# Mutating a minibinder against an archaeal DUF5678 protein

The target was a DUF5678 domain-containing protein from the TACK group, possibly a single domain of it: MGKGFYLKNLDVEAYRAIKAIAARRGVPVYKVINEALALYVNLYDSLAAETEEEANNRVYESLMGDPRYKGKWVAIAKGKLIAVTESWDEAVKALRRFLLREKASHGIVSRVSEEVEEVEILGSSLEML

The starting binder was a 63-residue minibinder: MDELEEEFLAYLREARESGARATIPATENGYALIEIKRDEDRADFYAFEAPPNHFYLFRALAQ

Predicted complex (target, then binder):
Amino acid sequence: MGKGFYLKNLDVEAYRAIKAIAARRGVPVYKVINEALALYVNLYDSLAAETEEEANNRVYESLMGDPRYKGKWVAIAKGKLIAVTESWDEAVKALRRFLLREKASHGIVSRVSEEVEEVEILGSSLEML
Amino acid sequence: MDELEEEFLAYLREARESGARATIPATENGYALIEIKRDEDRADFYAFEAPPNHFYLFRALAQ
């Protein structure tokens, strides 16, 4: 038993889509709405977890400047390099296993470019320091 | 186990190659994975708990 609430400015087309989904599933509209709210909250909390993302970005930046990894794929999570692989498929597989096992919220898969890294270093950032 | 993992990778690869935003079904452990492409070389992956039936709602969030 929930309380009634009034909401202004709901998207009419989105609400109609929710009603259609509820009808197709044979469930009350409020059940679909509650599922959508729970999903958004869980996703929002996951996307707003800045500490894992910040740590992973720091590792990413250090790896992109490392010639040892040129032309390879890297997988990064929990603030560390977790795999260096020859293919995207292998890196994603390693990252997925790690994220699920360690209950991590964020990870990065990236190729380390062979061709652009030194030009950017010479062109602007380090010269300004 | 390997078959499920390969099916998951095939789904992600197809979404990435087609240019569509990835929508990722809930995993057997109640977790979902969303890929966000940052550029040609880099993609970020976010993992979160996803109850059954959330797959269709994820499509709206991935736009």
């Amino acid at each position: 038993m929930g309380k009634g609430f009034y909401l202004k400015n709901l998207d009419v087309e989105a609400y109609r889509a929710i009603k259609a989904i509820a009808a197709r599933r044979g469930v009350p509209v409020y059940k679909v709405i509650n599922e959508a709210l729970a999903l958004y909250v869980n996703l929002y909390d996951s996307l707003a977890a800045e500490t894992e993302e910040e740590a992973n970005n720091r590792v990413y930046e250090s790896l992109m400047g490392d010639p040892r990894y040129k032309g390879k794929w890297v997988a990064i999570a929990k603030g560390k390099l977790i795999a260096v692989t020859e293919s995207w498929d292998e890196a994603v597989k390693a990252l997925r296993r790690f994220l699920l096992r360690e209950k991590a919220s964020h990870g990065i898969v990236s190729r380390v470019s062979e061709e652009v890294e030194e030009v950017e270093i010479l062109g602007s950032s380090l010269e300004m320091l | 186990m390997d078959e499920l993992e390969e099916e998951f990778l095939a789904y992600l690869r197809e979404a990435r190659e087609s240019g569509a935003r990835a929508t990722i079904p809930a995993t057997e452990n109640g977790y979902a994975l969303i890929e966000i492409k940052r550029d040609e070389d880099r993609a970020d992956f976010y993992a979160f708990e996803a109850p059954p039936n959330h797959f269709y709602l994820f499509r709206a969030l991935a736009q």

The site combined a target strand, around His106 to Arg111, with nearby helices. Binder residues 41 to 47 ran along that strand, pairing backbone to backbone. On one side lay the target helix bearing Trp88, Val92, Leu95, Arg96, Leu99 and Leu100; on the other lay Glu53, Asn57 and Tyr60.

None of these binders was made or assayed, so every structure and outcome here is a computed prediction. Each design was built from, and compared with, the best one so far, called the incumbent. Mutations always refer to the binder.

## Leu33Ile

Leu33, on the binder's first strand, lay against target Arg96. The predicted effect of switching to isoleucine was positive, and this design became the incumbent.

Ile33 kept that contact and added target Leu99 and Leu100. Binder Tyr31 gained a hydrogen bond to the backbone of target Ala104, although binder Asp44 stopped packing against target His106. Isoleucine's β-branched shape suits strands and probably fitted this hydrophobic patch better.

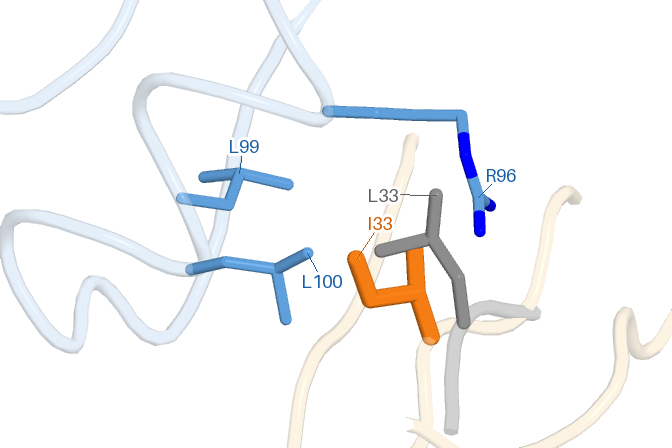
Leu33Ile beside target Arg96, Leu99 and Leu100, with the old side chain gray, the new one orange and target residues blue. The close-ups each come from a single predicted structure, whose polar contacts are dashed; some don't hold up in repeat predictions, and the text doesn't count them.

## Arg38Tyr, Phe45Leu and Tyr46Lys

Loop residue Arg38 grazed target Glu53. On the second strand, Phe45 nestled against target Trp88, Val92, Leu95 and Val109, while Tyr46 hydrogen-bonded to Glu53 and touched His106. Together, the mutations had a negative predicted effect.

Lys46 formed a salt bridge with Glu53, but Tyr38 found no lasting partner. Leu45 touched Leu95, Arg96 and Leu99, giving up the ring's other packing partners, which may have outweighed the new charge pair.

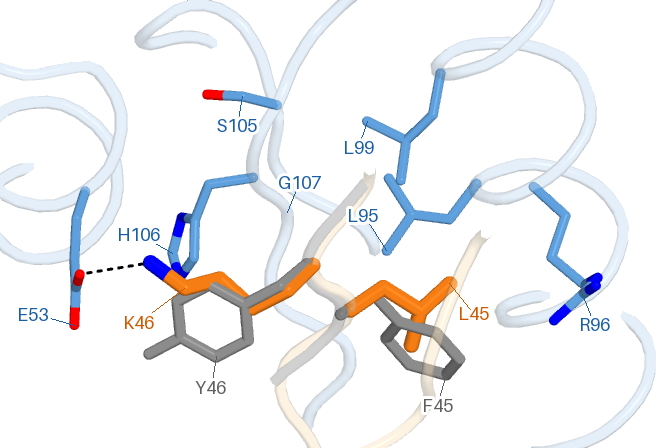
Phe45Leu and Tyr46Lys with target Glu53, Leu95, Arg96, Leu99 and His106.

## Arg42Tyr, Phe45Met and Ala47His

All three positions lay on the pairing strand. Arg42 hydrogen-bonded to target Asn57 and rested on Tyr60, Ile108 and Ser110; Phe45 occupied its hydrophobic pocket; Ala47 paired with target Ser105. The predicted effect was negative.

His47 added hydrogen bonds to the target backbone at Leu99 and Ala104. However, Tyr42 lost Asn57 and Ser110, Met45 lost Trp88 and Val109, and binder Tyr31 lost its bond to Ala104. The losses plausibly exceeded the gains.

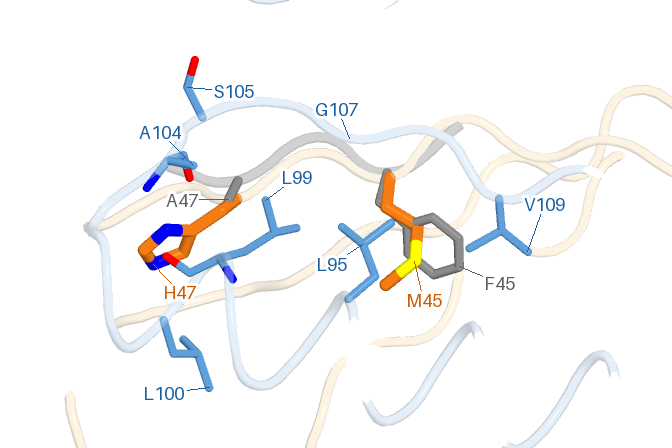
Phe45Met and Ala47His with target Leu95, Leu99, Leu100, Ala104, Ser105 and Val109.

## Tyr31Leu, Glu35Gln and Phe45His

On the first strand, Tyr31 touched target Leu100 and Lys103 and bonded to the nearby backbone, while Glu35 leaned on target Trp88. Phe45 sat in its pocket. The prediction was strongly negative.

No reliable binding arrangement emerged. A polar histidine in a hydrophobic pocket is one suspect, and losing the tyrosine hydroxyl is another.

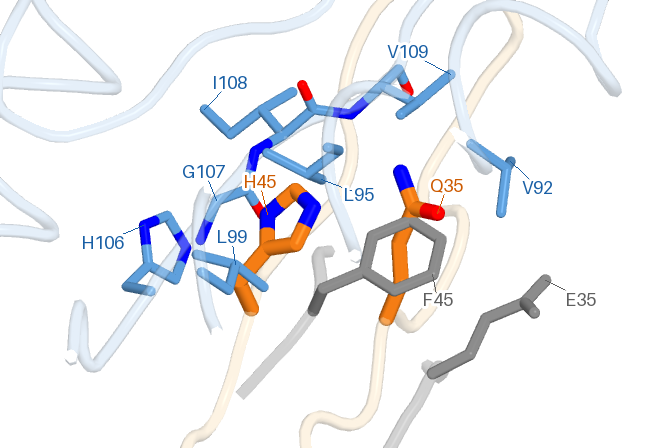
Phe45His and Glu35Gln, overlaid on the earlier design's pose, near target Val92, Leu95, Leu99 and Val109.

## Lys37Arg

Lys37, on the first strand, only brushed target Trp88. The predicted effect of arginine was neutral, so the incumbent stayed.

Arg37 settled against Trp88, as guanidinium groups often do with aromatic rings, but this extra contact apparently added little.

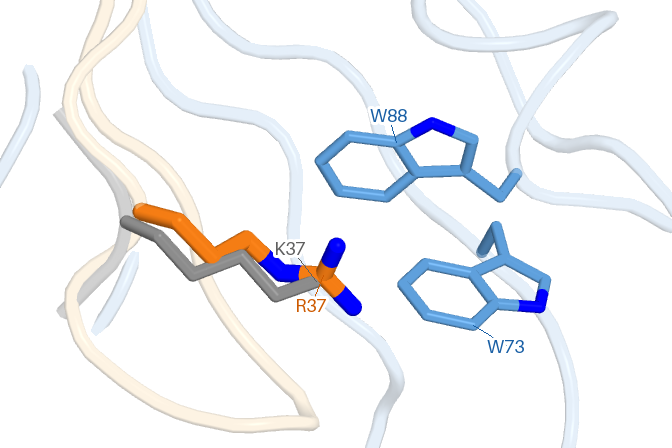
Lys37Arg beside target Trp73 and Trp88.

## Tyr31Gln, Glu35Asp and Phe45Val

Tyr31 contacted target Leu100, Lys103 and Ala104, Glu35 touched Trp88, and Phe45 reached four hydrophobic target residues. This combination came out negative in the prediction.

The binder shifted, and Asp35 formed a salt bridge with target Arg96. Gln31 retained only Leu100, while Val45 packed against just Leu95 and Leu99. Replacing two aromatic rings with smaller groups probably left the surface less well filled.

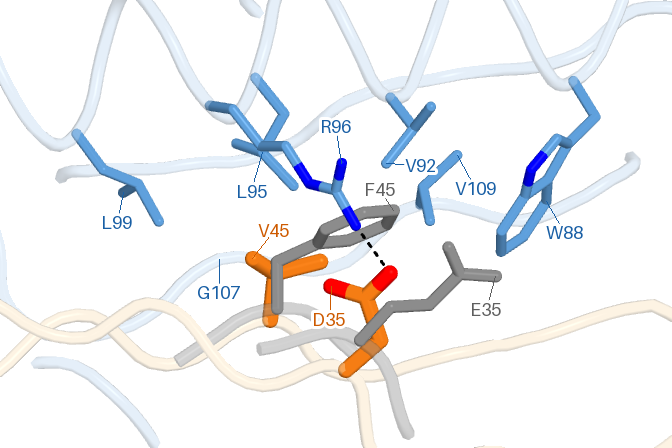
Phe45Val and Glu35Asp with target Trp88, Val92, Leu95, Arg96 and Leu99.

## Ile33Leu, Arg38Ser and Asp41Gly

Ile33 covered target Arg96, Leu99 and Leu100, and Arg38 skimmed Glu53. Loop residue Asp41 made backbone hydrogen bonds to target Ser110 and Arg111. A negative effect was predicted.

The binder adopted a different pose, in which Leu33 had no stable contact and Ser38 and Gly41 merely grazed the target helix. A flexible glycine may have loosened the end of the strand pairing, though its contribution was not isolated.

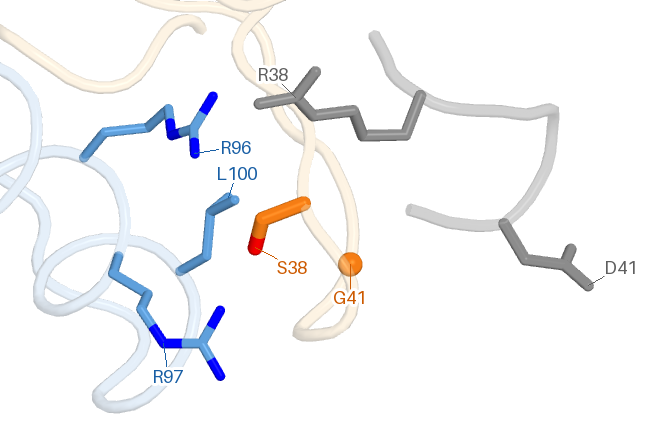
Asp41Gly and Arg38Ser near target Arg96, Arg97 and Leu100, with the old binder overlaid on the new pose.

## Lys37Pro, Glu40Asp and Ala43Asn

Lys37 and loop residue Glu40 lightly touched target Trp88 and Trp73, respectively. Ala43 sat against Trp88 and paired with target Val109. The predicted effect was sharply negative.

The complex could not be placed with confidence. Proline lacks a backbone NH and may have disrupted the first strand, while asparagine may have been too large or polar beside Trp88.

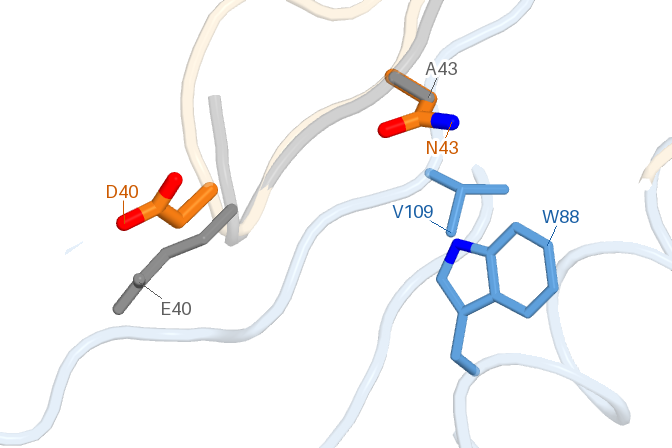
Ala43Asn and Glu40Asp with target Trp88 and Val109.

## Glu3Met, Tyr46Arg and Ala47Leu

Glu3, in the binder's first helix, had no regular target partner. Tyr46 contacted target Glu53 and His106, and Ala47 paired with Ser105. Here the predicted effect was positive, and all three mutations were carried forward.

Arg46 formed a salt bridge with Glu53, while Leu47 kept the backbone pairing and reached Leu100, Lys103 and Ala104. Met3 stayed off the interface. The pose shifted, giving binder Glu5 and Glu6 salt bridges to target Arg97 and Lys93, respectively, while binder Tyr31 lost Leu100 and Ala104. Charge matching and fuller packing could both have helped. Lysine at 46 had also paired with Glu53 in a poorer design, so that bridge alone guaranteed nothing.

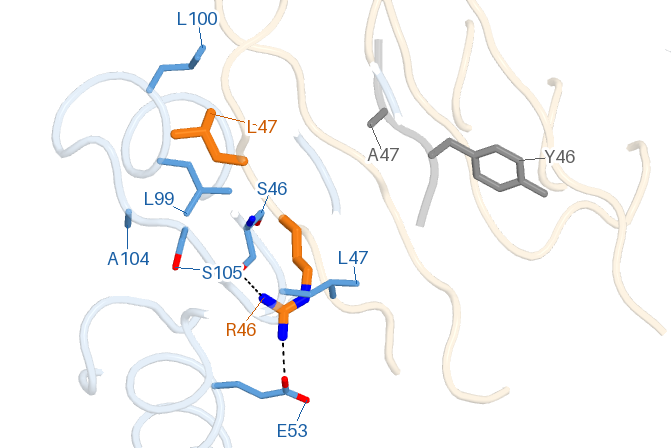
Tyr46Arg and Ala47Leu with target Glu53, Leu100, Ala104 and Ser105, the old binder overlaid on the new pose.

## Pro25Glu

Pro25 sat in a loop without any persistent target contact. Glutamate there had a negative predicted effect.

Glu25 formed a salt bridge with target Arg96, but the binder moved, and its Glu5 and Glu6 lost their links to target Lys93 and Arg97. One bridge seems to have come at the price of two. Removing proline may also have relaxed the loop.

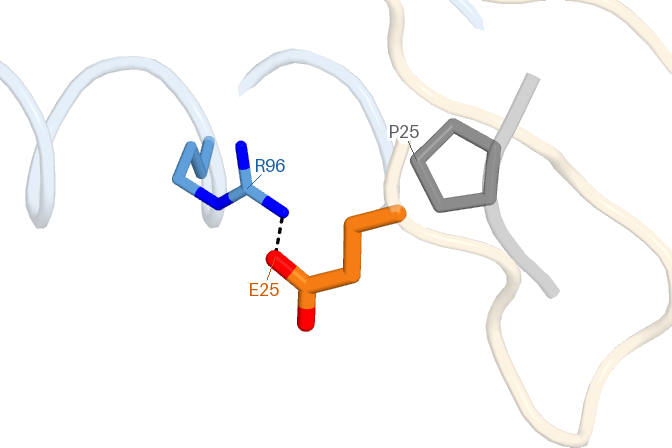
Pro25Glu beside target Arg96.

## Ala43Gly

In this incumbent, Ala43 contacted the target only through backbone pairing with Val109. Removing its methyl group was strongly negative in the prediction.

No dependable pose remained. Glycine can make the same backbone bonds, so its flexibility probably destabilized the strand. Alongside the asparagine design, this suggested a need for a small side chain that still restrains the backbone.

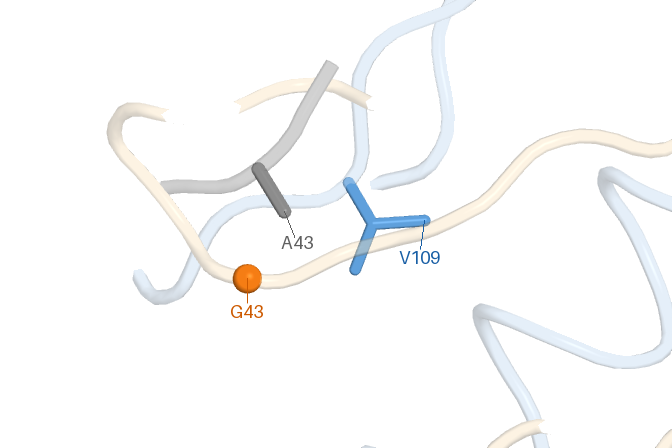
Ala43Gly near target Val109, overlaid on the earlier design's pose.

## Leu4Tyr, Phe48Tyr and Phe58Asp

Leu4, in the first helix, brushed target Arg96. Phe48, on the pairing strand, lay against target Leu39, Asn42 and Leu43, and loop residue Phe58 also touched Leu39. The predicted effect was heavily negative.

The binder's placement became uncertain. Adding a hydroxyl and a charge beside a leucine-rich patch may have made that surface costly to bury.

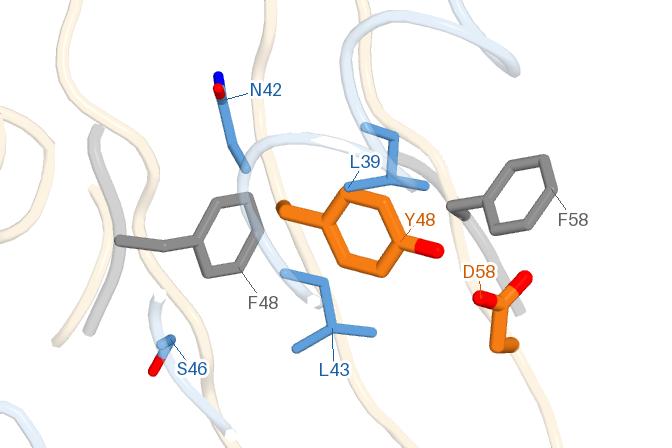
Phe48Tyr and Phe58Asp, overlaid on the earlier design's pose, near target Leu39, Asn42 and Leu43.

## Tyr31Phe, Asp41Pro and Ala43His

Tyr31 rested on target Lys103. Asp41 held target Arg111 through both backbone bonding and a salt bridge, and Ala43 paired with Val109. These mutations gave a strongly negative prediction.

No convincing complex formed. Proline would remove the charge and backbone NH at 41, and histidine might crowd position 43; either could upset the pairing.

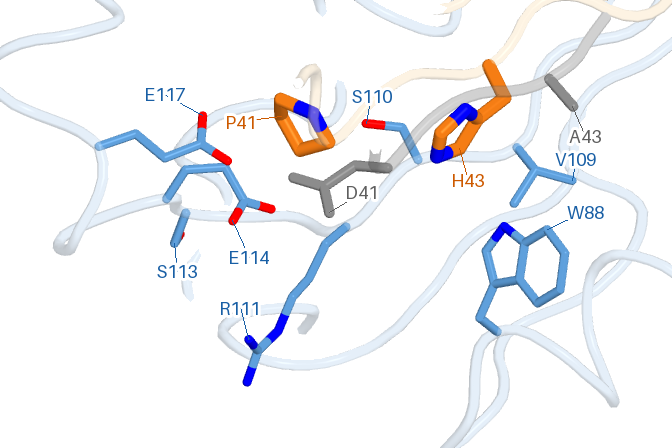
Asp41Pro and Ala43His with target Trp88, Val109, Ser110 and Arg111.

## Glu5Tyr, Arg42Gln and Asp44Leu

Helix residue Glu5 touched target Lys93 and bridged to Arg97. Arg42 reached target Asn57, Tyr60, Ile108 and Ser110. Asp44 hydrogen-bonded to target His106, despite sitting near the like-charged Glu53. The predicted effect was markedly negative.

The pose was left unresolved. Any relief of charge repulsion was presumably outweighed by changing three side chains that made polar contacts.

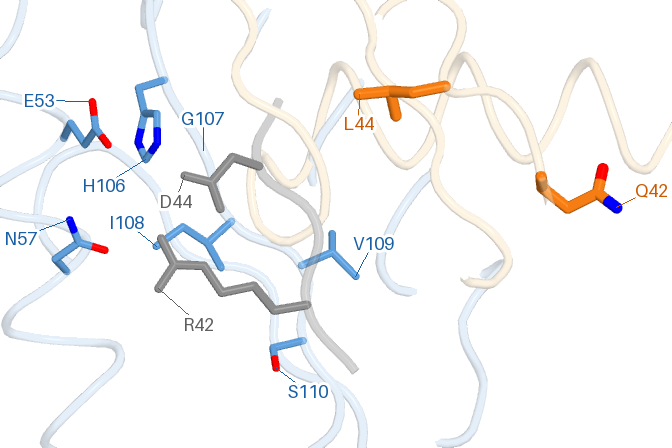
Arg42Gln and Asp44Leu, overlaid on the earlier design's pose, with target Glu53, Asn57, His106, Ile108 and Ser110.

## Glu5Trp, Arg16Gln and Pro51Glu

In the first helix, Glu5 met target Lys93 and Arg97, and Arg16 lay on Trp88. Loop residue Pro51 just reached target Ala38. The prediction was strongly negative for this set.

It yielded no trustworthy pose. Like tyrosine, tryptophan at 5 could not supply the salt bridge, but neither substitution was tried alone.

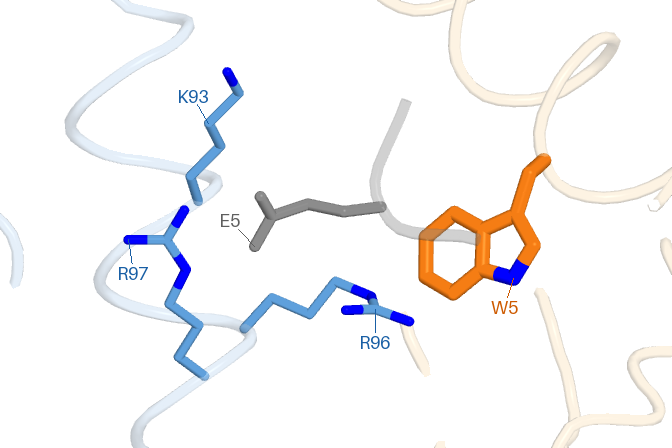
Glu5Trp, overlaid on the earlier design's pose, near target Lys93, Arg96 and Arg97.

## Ser18Gln, Ile34Leu and Lys37Arg

Ser18, in the first helix, and Lys37 had no consistent target contacts in this incumbent. Ile34, on the first strand, touched target Leu43. The predicted effect was positive, making this the new incumbent.

Leu34 still touched Leu43, and Gln18 and Arg37 stayed free of steady contacts, so the contacts did not explain the gain. Lys37Arg alone had been neutral in an earlier background.

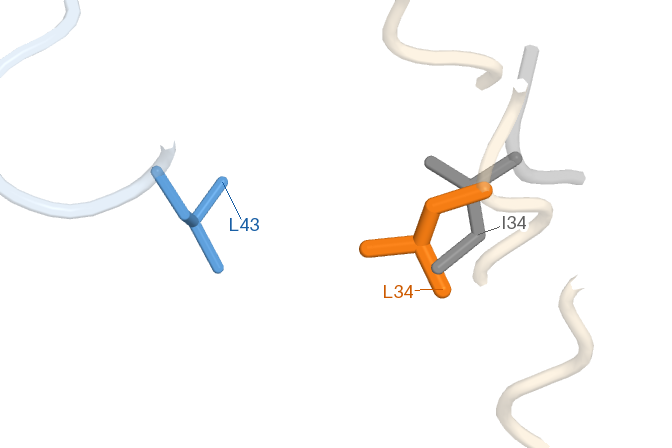
Ile34Leu beside target Leu43.

## Glu7Arg, Pro25Glu and Tyr31Glu

Neither helix residue Glu7 nor Pro25 regularly met the target, while Tyr31 lay against target Lys103. A large negative effect was predicted.

Glu25 bridged to target Arg96 and Glu31 to Lys103, while Arg7 found no partner. The pose shifted, pulling binder Glu5 from target Lys93 and Arg97, and binder Phe8 from Val92. The new charge pairs apparently could not replace those helix contacts.

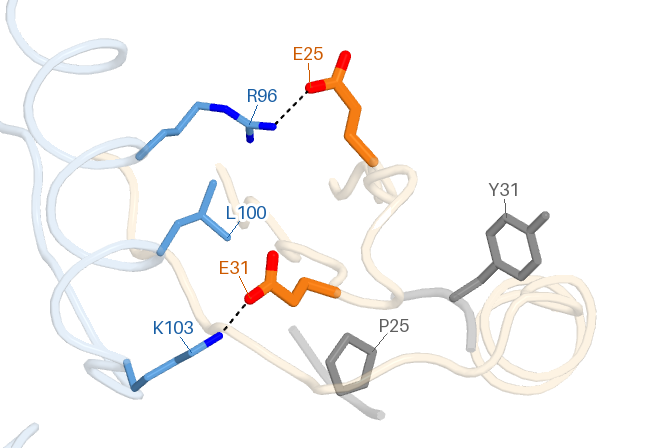
Tyr31Glu and Pro25Glu with target Arg96, Leu100 and Lys103, the old binder overlaid on the new pose.

## Leu9Ala, Pro25Glu and Ala62Ser

Leu9, in the first helix, fitted against target Trp88, Asp89, Val92 and Lys93. Loop residues Pro25 and Ala62 had no lasting contacts. The predicted effect was negative.

Neither Ala9 nor Ser62 engaged the target. Glu25 again paired with target Arg96 as the binder shifted, and binder Glu5 and Phe8 lost contacts. Because Pro25Glu was unfavorable alone, the cost of shortening Leu9 remained uncertain.

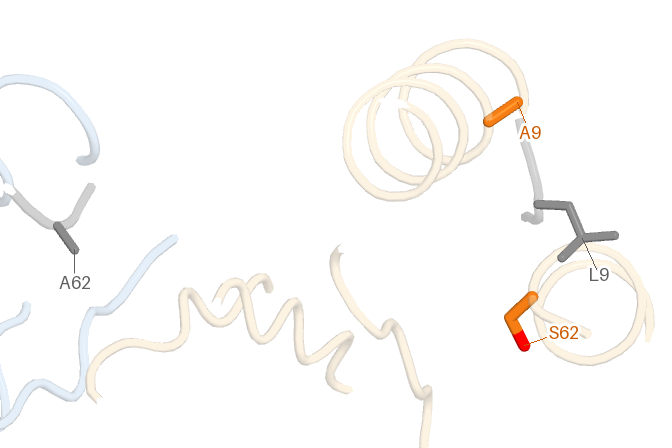
Leu9Ala and Ala62Ser, with the old binder overlaid on the new pose and no target residue close enough to draw.

## The final design

The best design came from the Ser18Gln, Ile34Leu and Lys37Arg step, and also carried Leu33Ile, Glu3Met, Tyr46Arg and Ala47Leu. It was predicted to be far better than the start, with a confidently modelled interface.

Its sequence was: MDMLEEEFLAYLREAREQGARATIPATENGYAILEIRRDEDRADFRLFEAPPNHFYLFRALAQ

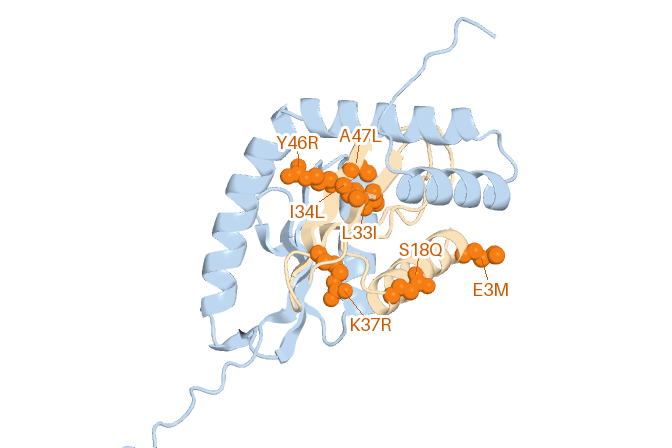
The final complex, with the target pale blue, the binder pale orange and side chains that differ from the start as orange spheres.

## What this target wants from a binder

The predictions favored an intact binder strand paired with target Ser105, Gly107, Val109 and Arg111. Along it, they favored alanine at 43, phenylalanine at 45 against target Val92, Leu95 and Val109, and leucine at 47 beside Leu100. Polar contacts came from binder Asp41 to target Arg111, Arg42 to Asn57, Asp44 to His106, and Arg38 and Arg46 to Glu53.

Hydrophobic side chains flanked the strand: binder Ile33 on target Leu99 and Leu100, and binder Leu34 and Phe48 around target Leu43. The binder's first helix laid Phe8, Leu9 and Leu12 over target Trp88 and Val92, with salt bridges from binder Glu5 to Arg97 and binder Arg13 to Asp89.

Single mutations supported isoleucine over leucine at 33 and argued against glycine at 43 and glutamate at 25. Less directly, combined mutations argued against replacing Phe45, putting proline in or beside the strands, adding bulk at 43, and placing polar groups against target Leu39. New salt bridges were not favored when they displaced the binder's helix contacts.